Scientist: The target is a PKD domain-containing protein from Bacteroidota.

Target sequence: MKATSVLFVAFLFFAASCGKTPFPCFIVSEKEDSIPVNKMVYFNAICSDNAKEYFWAFPNDSVAYEEYVGYIFRDTGNAEVSLMVGNGNKTQRMVKHLHVVQ

Starting antibody Fv, numbered sequentially along each chain: VH: QVHLVQSGAEVKEPGSSVTVSCKASGGSSWDHFISWVRQAPGQGLEWMGGIFPLYDYATSAQRFQGRVTFTADESTTTVYMDLSSLRSDDTAVYYCARMAESDDIEPGGPVRIYFDSWGQGTLVTVSS VL: EIVMTQSPATLSLSSGERATLSCRASRSVRSNLAWYQQKPGQAPRLLIYDASNRATGFSARFAGSGSGTEFTLTISSLQSEDSAIYYCQQTKEQKALTFGQGTKVEIK

This is the structural model for those sequences.
Amino acid sequence: MKATSVLFVAFLFFAASCGKTPFPCFIVSEKEDSIPVNKMVYFNAICSDNAKEYFWAFPNDSVAYEEYVGYIFRDTGNAEVSLMVGNGNKTQRMVKHLHVVQ
Amino acid sequence: QVHLVQSGAEVKEPGSSVTVSCKASGGSSWDHFISWVRQAPGQGLEWMGGIFPLYDYATSAQRFQGRVTFTADESTTTVYMDLSSLRSDDTAVYYCARMAESDDIEPGGPVRIYFDSWGQGTLVTVSS
Amino acid sequence: EIVMTQSPATLSLSSGERATLSCRASRSVRSNLAWYQQKPGQAPRLLIYDASNRATGFSARFAGSGSGTEFTLTISSLQSEDSAIYYCQQTKEQKALTFGQGTKVEIK
């Protein structure tokens, strides 16, 4: 019990030394309510702040890791795209809901 | 085929500002990021920042933050670079360049970018 | 940010020789690398994108290769019109784009 208390304090001080909070932001190359099916759509995280790492989640368990990526939606209807950005210590995530049309 | 035409050469006093224009014709530039790159006499290329006009998004290289502003005018398909607090080491040729994307990628793959079209350059001379 | 280092600074060769230009990145840029050709008094011109894809209008004598931190531009059978300065550029960091300092290619 006594050794556990010392370790918790040490971990708290270490965590407090992290960099600035990353802020996810991304631009979609098509109108979000009129995404064309079967066409490459571009996703650009250039507007993110304090980000060193990128993680995208697309439909059908597709993922990507670059700041600027492309994706093709194969099904019409509602689709969810998420971007998580990180600075090595902290992460933040955002989601956009897109509408894919013929 | 996009063609970028820049405004003419400028001679400026130290401490003043300059605005260089870059007008697109023969193609679209509004949905492309337009970068600004400068080249001091006898030196290499230095990226300054740019603007993504369709999304009203501008960014600058760290060393120019606070001194450079990028704007765009849709009605004239023209982007502008304003550089303030000029000093003699700002003497350079200033280029605008359109950023293009490779479309030969797999879904979920990285978009590759490059400058596929460059303006003719604008010499800005800051007197010493 | 990512420092791009080119070598040699100047490459003087006879017509018909093979020119090899090197570009090194201080961190991995994967394949996010472009090459530009600049002739005196002209704007740079796109030559290679995505490390190895040749731009329209350049002969097959130009070839780009490499990935990660080490990249090469090769000009087989050097021609007089190839006299220029060649710049590499990393495009991995969209808000911190950087160029190498250039390699000048001259014909003896």
């Amino acid at each position: 019990m006594k050794a556990t208390s010392v370790l918790f304090v040490a971990f708290l001080f270490f965590a407090a030394s992290c960099g600035k909070t990353p802020f996810p932001c991304f631009i979609v190359s098509e109108k979000e309510d009129s995404i064309p099916v079967n066409k490459m759509v571009y996703f650009n995280a250039i507007c993110s702040d304090n980000a060193k790492e990128y993680f995208w989640a697309f439909p059908n368990d597709s993922v990507a890791y670059e700041e600027y990526v492309g994706y093709i939606f194969r099904d019409t209807g509602n689709a969810e795209v998420s971007l998580m950005v990180g600075n090595g210590n902290k992460t933040q995530r955002m989601v956009k809901h897109l509408h894919v049309v013929q | 085929q996009v063609h970028l035409v820049q405004s003419g050469a400028e001679v400026k006093e130290p401490g003043s500002s300059v605005t260089v224009s870059c007008k697109a014709s023969g193609g679209s530039s509004w949905d492309h990021f337009i970068s600004w790159v400068r080249q001091a006499p006898g030196q290499g290329l230095e990226w300054m920042g740019g603007i993504f006009p369709l999304y009203d998004y501008a960014t600058s290289a760290q060393r120019f933050q606070g001194r450079v502003t990028f704007t765009a005018d849709e009605s004239t398909t023209t982007v502008y670079m304003d550089l303030s607090s000029l000093r003699s080491d700002d003497t350079a040729v200033y280029y605008c360049a359109r950023m293009a994307e490779s479309d030969d990628i797999e879904p979920g793959g990285p978009v590759r970018i490059y400058f596929d079209s460059w303006g003719q350059g604008t010499l800005v001379t800051v007197s010493s | 940010e990512i420092v791009m280092t080119q070598s040699p600074a100047t490459l003087s060769l006879s017509s018909g020789e093979r020119a090899t230009l090197s570009c090194r990145a201080s961190r991995s840029v994967r394949s996010n690398l472009a090459w530009y050709q600049q002739k005196p008094g002209q704007a740079p011109r796109l030559l290679i994108y995505d490390a190895s894809n040749r731009a329209t209008g350049f002969s097959a004598r130009f070839a780009g290769s490499g990935s990660g931190t080490e990249f090469t531009l090769t000009i087989s059978s050097l021609q007089s019109e190839d006299s220029a300065i060649y710049y590499c550029q990393q495009t991995k960091e969209q808000k911190a784009l950087t160029f190498g300092q250039g390699t000048k290619v001259e014909i003896k």

Colleague: All structures and binding outcomes here are computed predictions, not measurements.

Scientist: The first step, with H: and L: marking the antibody's heavy and light chains and target residues unprefixed, is H:Pro107Ala + H:Gly109Thr in CDR-H3. The proline rests against Ile72, and the glycine shares a backbone hydrogen bond with Gly70.

Colleague: It underperforms the starting design in silico. H:Ala107 meets Tyr71 instead, H:Thr109 keeps the backbone bond, and H:Ile105 loses Met40. Replacing a rigid proline and a flexible glycine may disturb the loop's shape.

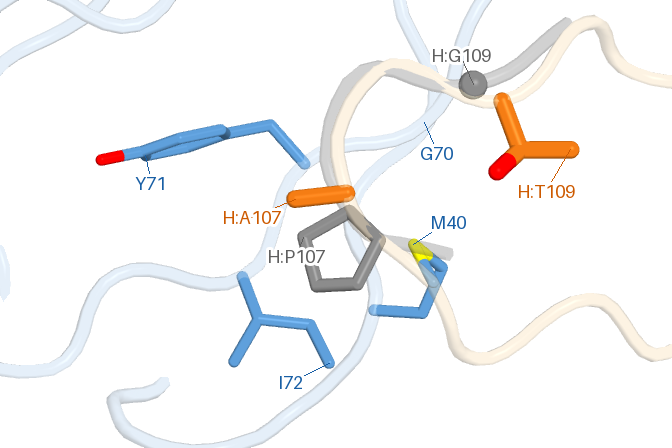
H:Pro107Ala + H:Gly109Thr near Met40, Gly70, Tyr71 and Ile72, with old side chains gray, new ones orange and target residues blue. Each close-up shows one of several predicted models, with close polar atoms joined by dashes; only those that persist from model to model count as bonds in the text.

Scientist: What about H:Phe33Lys + H:Ser102Phe? The CDR-H1 phenylalanine leans on Ile46, while the CDR-H3 serine grazes Tyr42.

Colleague: That is inferior by the score. H:Lys33 finds no stable partner, and H:Phe102 still only grazes Tyr42. A charged side chain probably suits the nonpolar Ile46 poorly.

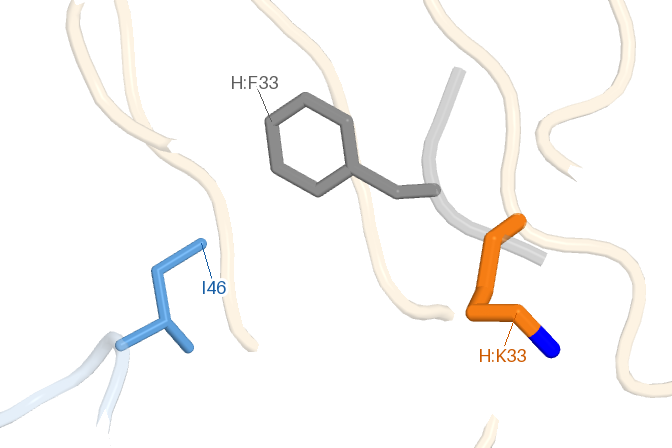
H:Phe33Lys beside Ile46.

Scientist: Next is H:Ile105Trp + L:Lys92Arg + L:Gln94Tyr. The isoleucine contacts Met40 and Tyr42. In CDR-L3, the lysine brushes Glu67, while the glutamine hydrogen-bonds to Asn44 and Glu67 and lies against Ile46 and Tyr68.

Colleague: It underperforms by a wide margin in silico. The complex cannot be placed reliably, so there are no new contacts to interpret. Crowding by the larger side chains is only a guess.

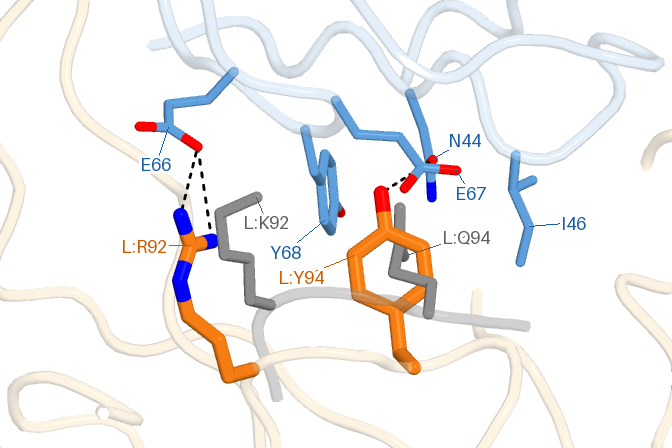
L:Gln94Tyr + L:Lys92Arg near Asn44, Ile46, Glu66, Glu67 and Tyr68.

Scientist: And H:Tyr57Trp + H:Val111Ile? The CDR-H2 tyrosine touches Ile46 and Cys47 and hydrogen-bonds to Ile46's backbone. The CDR-H3 valine nestles against Tyr42, Tyr68 and Val69, pairing its backbone with Tyr68.

Colleague: By the score, this is inferior. Both keep their packing partners, but the hydrogen bond from H:57 disappears, as does H:Gly109's with Gly70. The added bulk may fit less well.

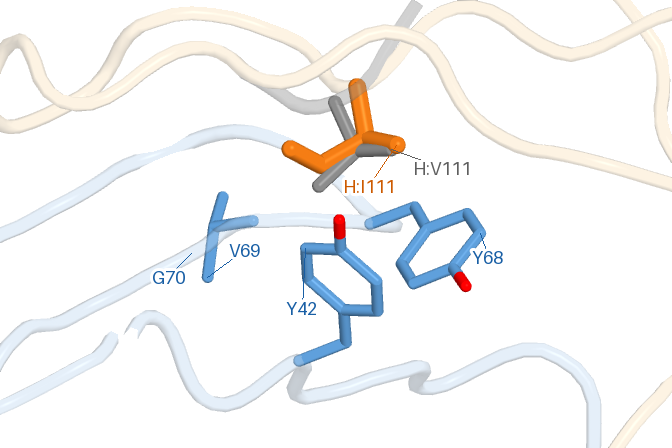
H:Val111Ile among Tyr42, Tyr68, Val69 and Gly70.

Scientist: Then H:Tyr57Val + H:Gly108Leu. That is the same tyrosine on Ile46 and Cys47, plus a CDR-H3 glycine bonded to Gly70 through its backbone.

Colleague: This outperforms the start in silico and becomes the running best. H:Leu108 keeps that bond and reaches Phe58, Ser62, Ala64 and Tyr71, while H:Val57 contacts Ile27 and Cys47. H:Thr59 gains Ile46, and L:Lys95 gains bonds to Tyr54 and Glu67. Covering a largely nonpolar patch with leucine plausibly helps, though neither substitution is isolated. The hydrogen bonds from H:57 and H:109 go again, so they appear dispensable.

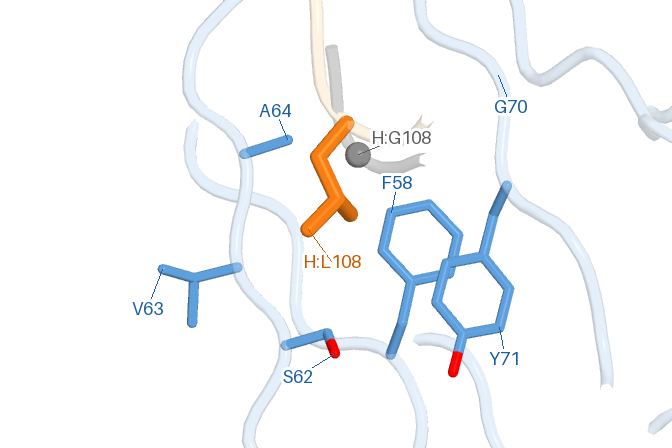
H:Gly108Leu with Phe58, Ser62, Val63, Ala64, Gly70 and Tyr71.

Scientist: On that design, consider H:Ile105Asp + H:Ile113Val + L:Arg30Gly. The CDR-H3 isoleucines touch Met40 and Tyr42, and Tyr68, respectively. The CDR-L1 arginine forms a salt bridge with Glu66.

Colleague: The result is superior by the score, so all three carry forward. H:Val113 retains Tyr68, but H:Asp105 only skims Met40, the salt bridge is gone, and L:Gln94 loses its bond to Glu67. These contacts don't explain the gain.

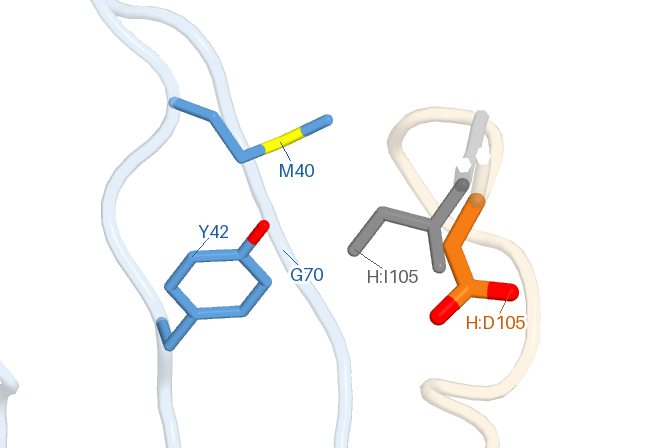
H:Ile105Asp near Met40, Tyr42 and Gly70.

Scientist: How does H:Ser102Trp + H:Gly109Thr fare? The serine grazes Tyr42, and the glycine now lies loosely along Glu66, Tyr68, Val69 and Gly70.

Colleague: It is far inferior to the running best by the score, with no trustworthy binding arrangement predicted. A large ring or a branched threonine might distort CDR-H3, but the cause remains uncertain.

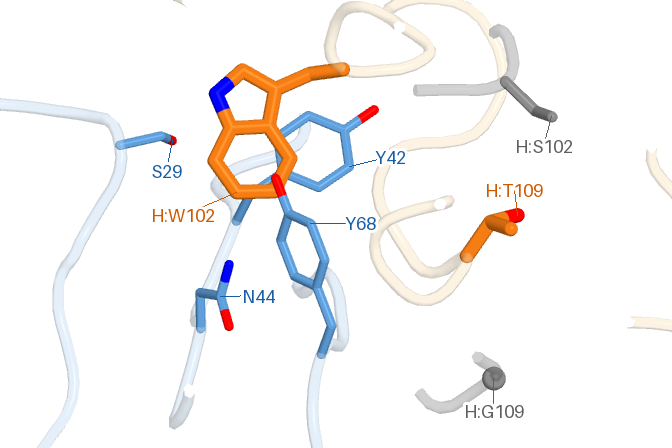
H:Gly109Thr + H:Ser102Trp laid onto the earlier design's pose, near Ser29, Tyr42, Asn44 and Tyr68.

Scientist: Now H:Phe33Leu + H:Tyr55Ile + H:Val57Ile. These contact Ile46, Ile27 and Cys47, respectively, the latter two from CDR-H2.

Colleague: In silico, the trio underperforms. Both isoleucines keep their partners, but H:Leu33 loses Ile46, which H:Phe52 now touches, and L:Lys95 loses Tyr54. Lysine also missed Ile46 from H:33, so the phenylalanine ring may give a better reach.

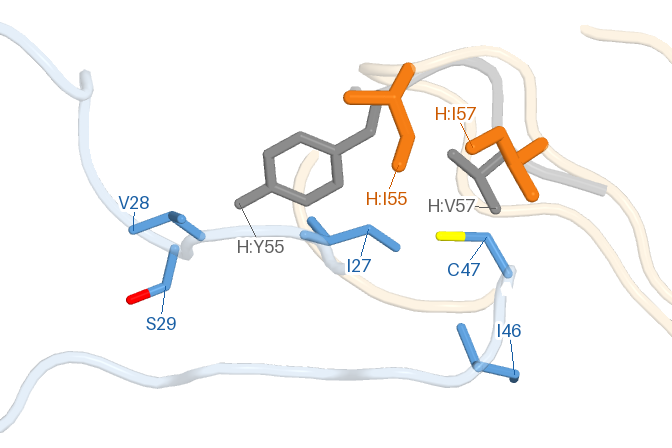
H:Val57Ile + H:Tyr55Ile near Ile27, Val28, Ser29, Ile46 and Cys47.

Scientist: What of H:Thr59Met + H:Gly109Leu? The CDR-H2 threonine rests on Ile46, and the glycine skims Gly70 and its neighbours.

Colleague: This underperforms heavily in silico. H:Met59 retains Ile46, while H:Leu109 reaches Met40 and bonds to Gly70's backbone. However, H:Leu108 loses its own Gly70 bond, and H:Pro107 gives up its packing against Met40 and Ile72 for a backbone bond to Ile72. The loop tip seems to shift unfavorably.

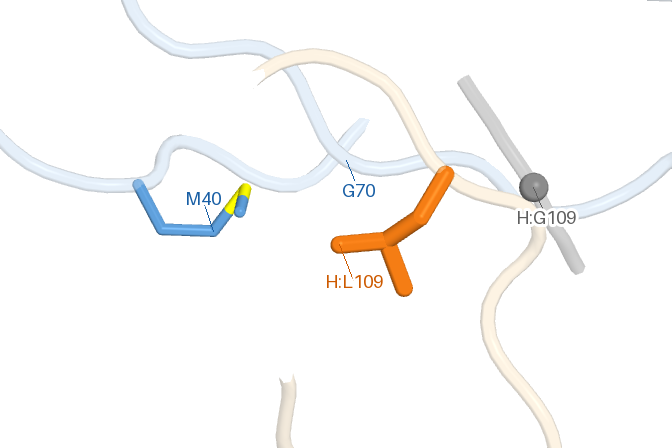
H:Gly109Leu beside Met40 and Gly70.

Scientist: In CDR-L3, take L:Glu93Lys + L:Lys95Phe. The glutamate brushes Glu67. The lysine lies against Ile46, hydrogen-bonds to Tyr54 and the backbones of Ile46 and Ser48, and forms a salt bridge with Glu67.

Colleague: The pair is inferior by the score. L:Lys93 has no lasting contact. L:Phe95 touches Asn44, Ile46, Glu67 and Tyr68, but a ring cannot make the lysine's polar bonds, and L:Gln94 loses Asn44 and Ile46. Packing probably fails to replace that network.

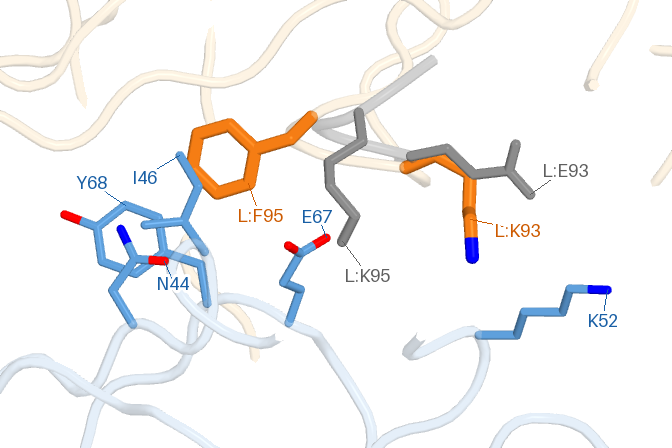
L:Lys95Phe + L:Glu93Lys near Asn44, Ile46, Lys52, Glu67 and Tyr68, with the old binder laid onto the new pose.

Scientist: And H:Tyr55Ser + L:Gln94Arg? The tyrosine touches Ile27. The glutamine bonds to Asn44 and contacts Ile46, Glu67 and Tyr68.

Colleague: It is about level by the score and isn't kept. H:Ser55 still meets Ile27, and L:Arg94 keeps Tyr68 and forms a salt bridge with Glu67. That bridge, with H:Leu54 reaching Glu30 and Lys31, may offset the contacts lost around Asn44, Ile46 and Cys47.

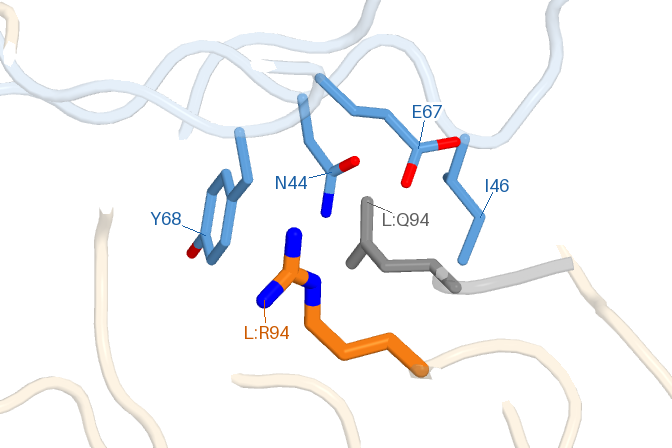
L:Gln94Arg near Asn44, Ile46, Glu67 and Tyr68.

Scientist: Next comes H:Gly109Lys + L:Glu93His. The glycine lightly touches the stretch around Gly70, and the glutamate brushes Glu67.

Colleague: In silico it roughly ties, so the running best stands. Both new residues stay marginal, which may be why they are tolerated. H:Asp105 gains Tyr42, while L:Lys95 loses Tyr54 and Glu67. Evidently H:109 can accept a long polar side chain.

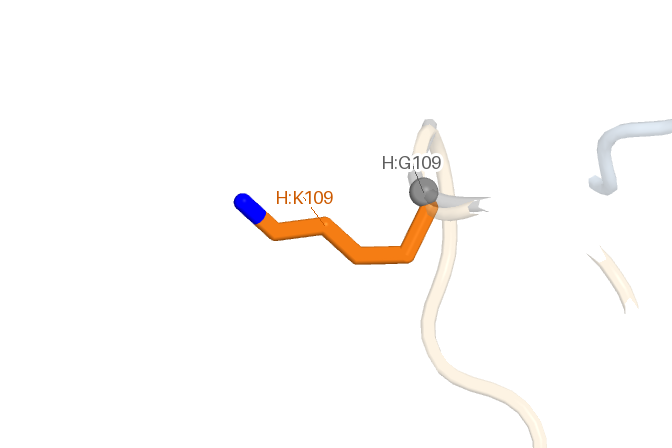
H:Gly109Lys, with no target residue close enough to be drawn.

Scientist: What about H:Tyr55Trp + H:Glu101Asp + H:Ser102Ile? The tyrosine meets Ile27, the CDR-H3 glutamate lies against Tyr68 and hydrogen-bonds to it, and the serine grazes Tyr42.

Colleague: By the score, it is much inferior. H:Trp55 spreads across Ile27, Val28 and Ser29, and H:Ile102 contacts Tyr42, but H:Asp101 loses Tyr68, perhaps because it is too short. H:Pro107 also loses its packing, and H:Asp31 approaches the like-charged Glu30.

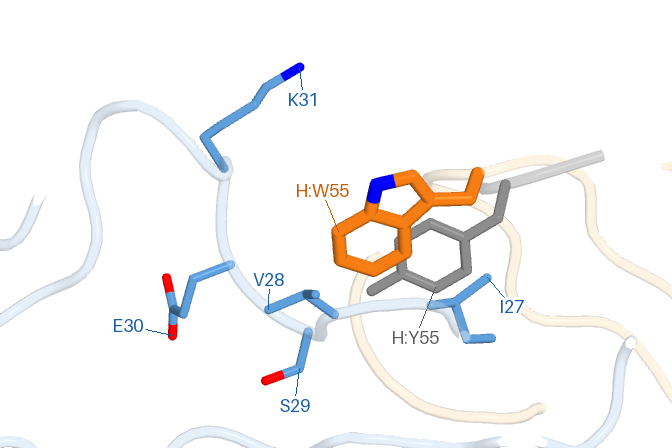
H:Tyr55Trp along Ile27, Val28, Ser29, Glu30 and Lys31.

Scientist: Then H:Tyr55Gly + H:Glu101Asp, again changing the partners of Ile27 and Tyr68.

Colleague: This also underperforms greatly in silico. H:Gly55 scarcely reaches Ile27, H:Asp101 again misses Tyr68, and H:Phe33 and H:Pro107 lose their packing. Both steps share the aspartate, suggesting that glutamate's extra length matters, although H:55 changes each time too.

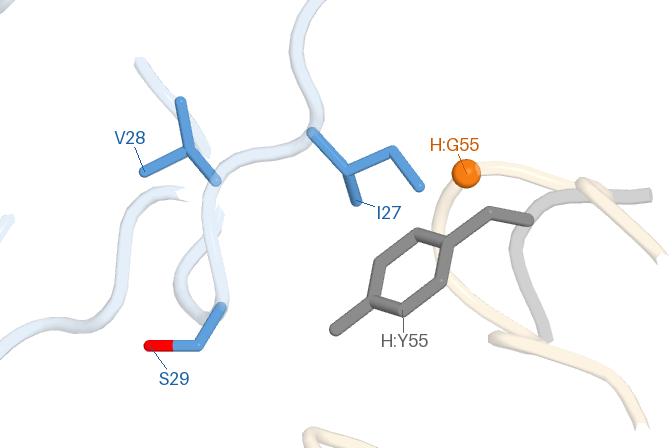
H:Tyr55Gly beside Ile27, Val28 and Ser29.

Scientist: How about H:Asp105Asn + H:Gly109Asp? The aspartate skims Met40, and the glycine sits loosely by Glu66, Tyr68, Val69 and Gly70.

Colleague: This outperforms the running best in silico and replaces it. H:Asn105 brushes Met40 and Tyr42, H:Asp109 stays peripheral, and L:Lys95 loses Tyr54. No strong new contact accounts for the gain. Moving the negative charge may suit the loop's shape or its exposure to water.

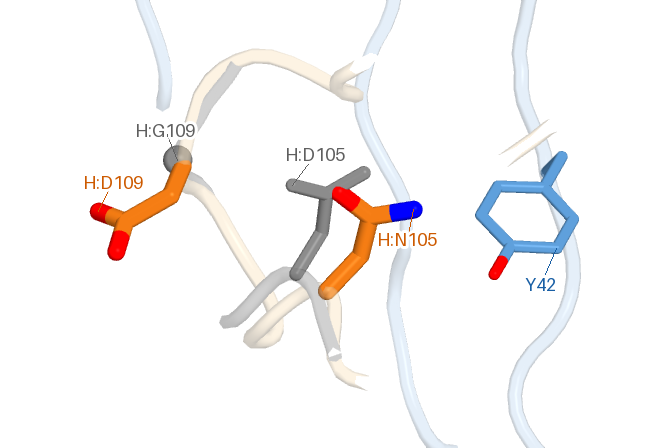
H:Gly109Asp + H:Asp105Asn near Tyr42.

Scientist: From there, take H:Tyr55Asn + H:Thr59Met + H:Pro110Asn. They touch Ile27, Ile46 and, from CDR-H3, Glu66.

Colleague: The combination is inferior by the score. Each keeps its partner, and H:Asn55 adds a hydrogen bond to Val28's backbone. Despite other gains, H:Phe33 loses Ile46, H:Val57 loses Cys47 and H:Pro107 loses Ile72. The new polar contacts may not repay that packing.

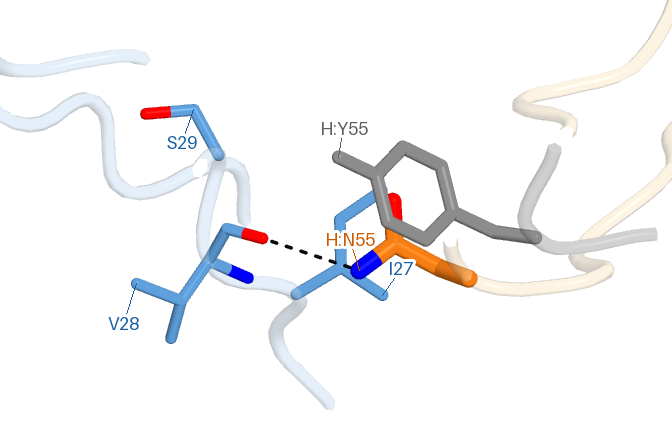
H:Tyr55Asn next to Ile27, Val28 and Ser29.

Scientist: And H:Asp104Lys + H:Asp109Gly + L:Gln94Arg? In CDR-H3, H:Asp104 has no stable partner and H:Asp109 skims Tyr68, Val69 and Gly70. The glutamine bonds to Asn44 and Glu67 and touches Ile46 and Tyr68.

Colleague: It underperforms in silico. H:Lys104 stays unengaged, H:Gly109 only brushes Tyr68, and L:Arg94 retains just Tyr68, this time without a salt bridge. H:Val111's backbone bond goes too, along with packing by H:Phe33 and H:Pro110. The glutamine's bonds seem to be lost without compensation, though the heavy-chain substitutions may contribute.

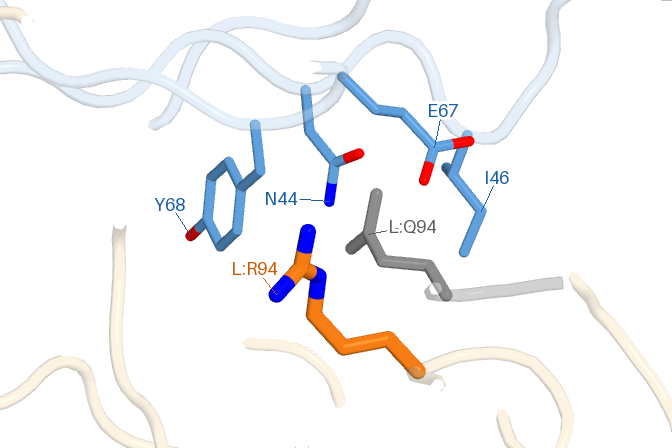
L:Gln94Arg beside Asn44, Ile46, Glu67 and Tyr68.

Scientist: What happens with H:Glu106Val + H:Leu108Glu + L:Gln94His? The CDR-H3 glutamate grazes Met40, the leucine covers Phe58, Ser62, Ala64 and Tyr71, and the glutamine spans Asn44, Ile46, Glu67 and Tyr68.

Colleague: That is far inferior by the score. H:Val106 stays marginal. H:Glu108 keeps the Gly70 backbone bond and hydrogen-bonds to Ser62 but gives up the leucine's packing, and L:His94 keeps only Tyr68. Putting a charge on a nonpolar patch and losing the glutamine's bonds probably both cost.

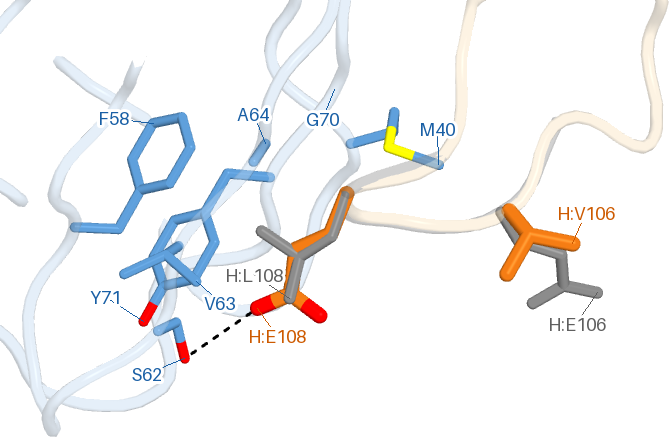
H:Leu108Glu + H:Glu106Val near Met40, Phe58, Ser62, Ala64, Gly70 and Tyr71.

Scientist: Which design is best overall?

Colleague: The one carrying H:Tyr57Val + H:Ile105Asn + H:Gly108Leu + H:Gly109Asp + H:Ile113Val + L:Arg30Gly. It far outperforms the start in silico, with a confidently predicted interface.

Its sequence is: VH: QVHLVQSGAEVKEPGSSVTVSCKASGGSSWDHFISWVRQAPGQGLEWMGGIFPLYDVATSAQRFQGRVTFTADESTTTVYMDLSSLRSDDTAVYYCARMAESDDNEPLDPVRVYFDSWGQGTLVTVSS VL: EIVMTQSPATLSLSSGERATLSCRASRSVGSNLAWYQQKPGQAPRLLIYDASNRATGFSARFAGSGSGTEFTLTISSLQSEDSAIYYCQQTKEQKALTFGQGTKVEIK

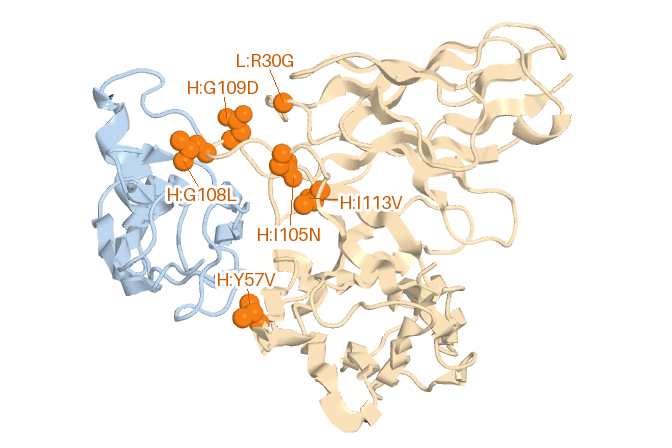
The whole final complex, with the target pale blue, the binder pale orange and side chains that differ from the start as orange spheres.

Scientist: So what does this target want from a binder?

Colleague: The predictions favor a CDR-H3 that pairs its backbone with Tyr68 and Gly70, through H:Val111 and H:Leu108. They favor leucine over the Phe58, Ala64 and Tyr71 patch, proline at H:107 against Met40 and Ile72, valines at H:111 and H:113 against Tyr68, and a glutamate at H:101 long enough to bond to it. The peripheral H:105 and H:109 do well with small polar residues.

Around Ile27, Ile46 and Cys47, they favor the rings of H:Phe33 and H:Tyr55 with compact H:Val57 and H:Thr59. CDR-L3 supplies the polar partners: L:Gln94 for Asn44 and Glu67, L:Lys95 for Glu67 and the Ile46 and Ser48 backbones, and L:Lys92 for Glu66.

They disfavor charges at H:33 or H:108, a shortened H:101, bulky residues at H:102, threonine or leucine at H:109, and rings at L:94 or L:95. Every step combines substitutions, so each of these preferences remains an inference.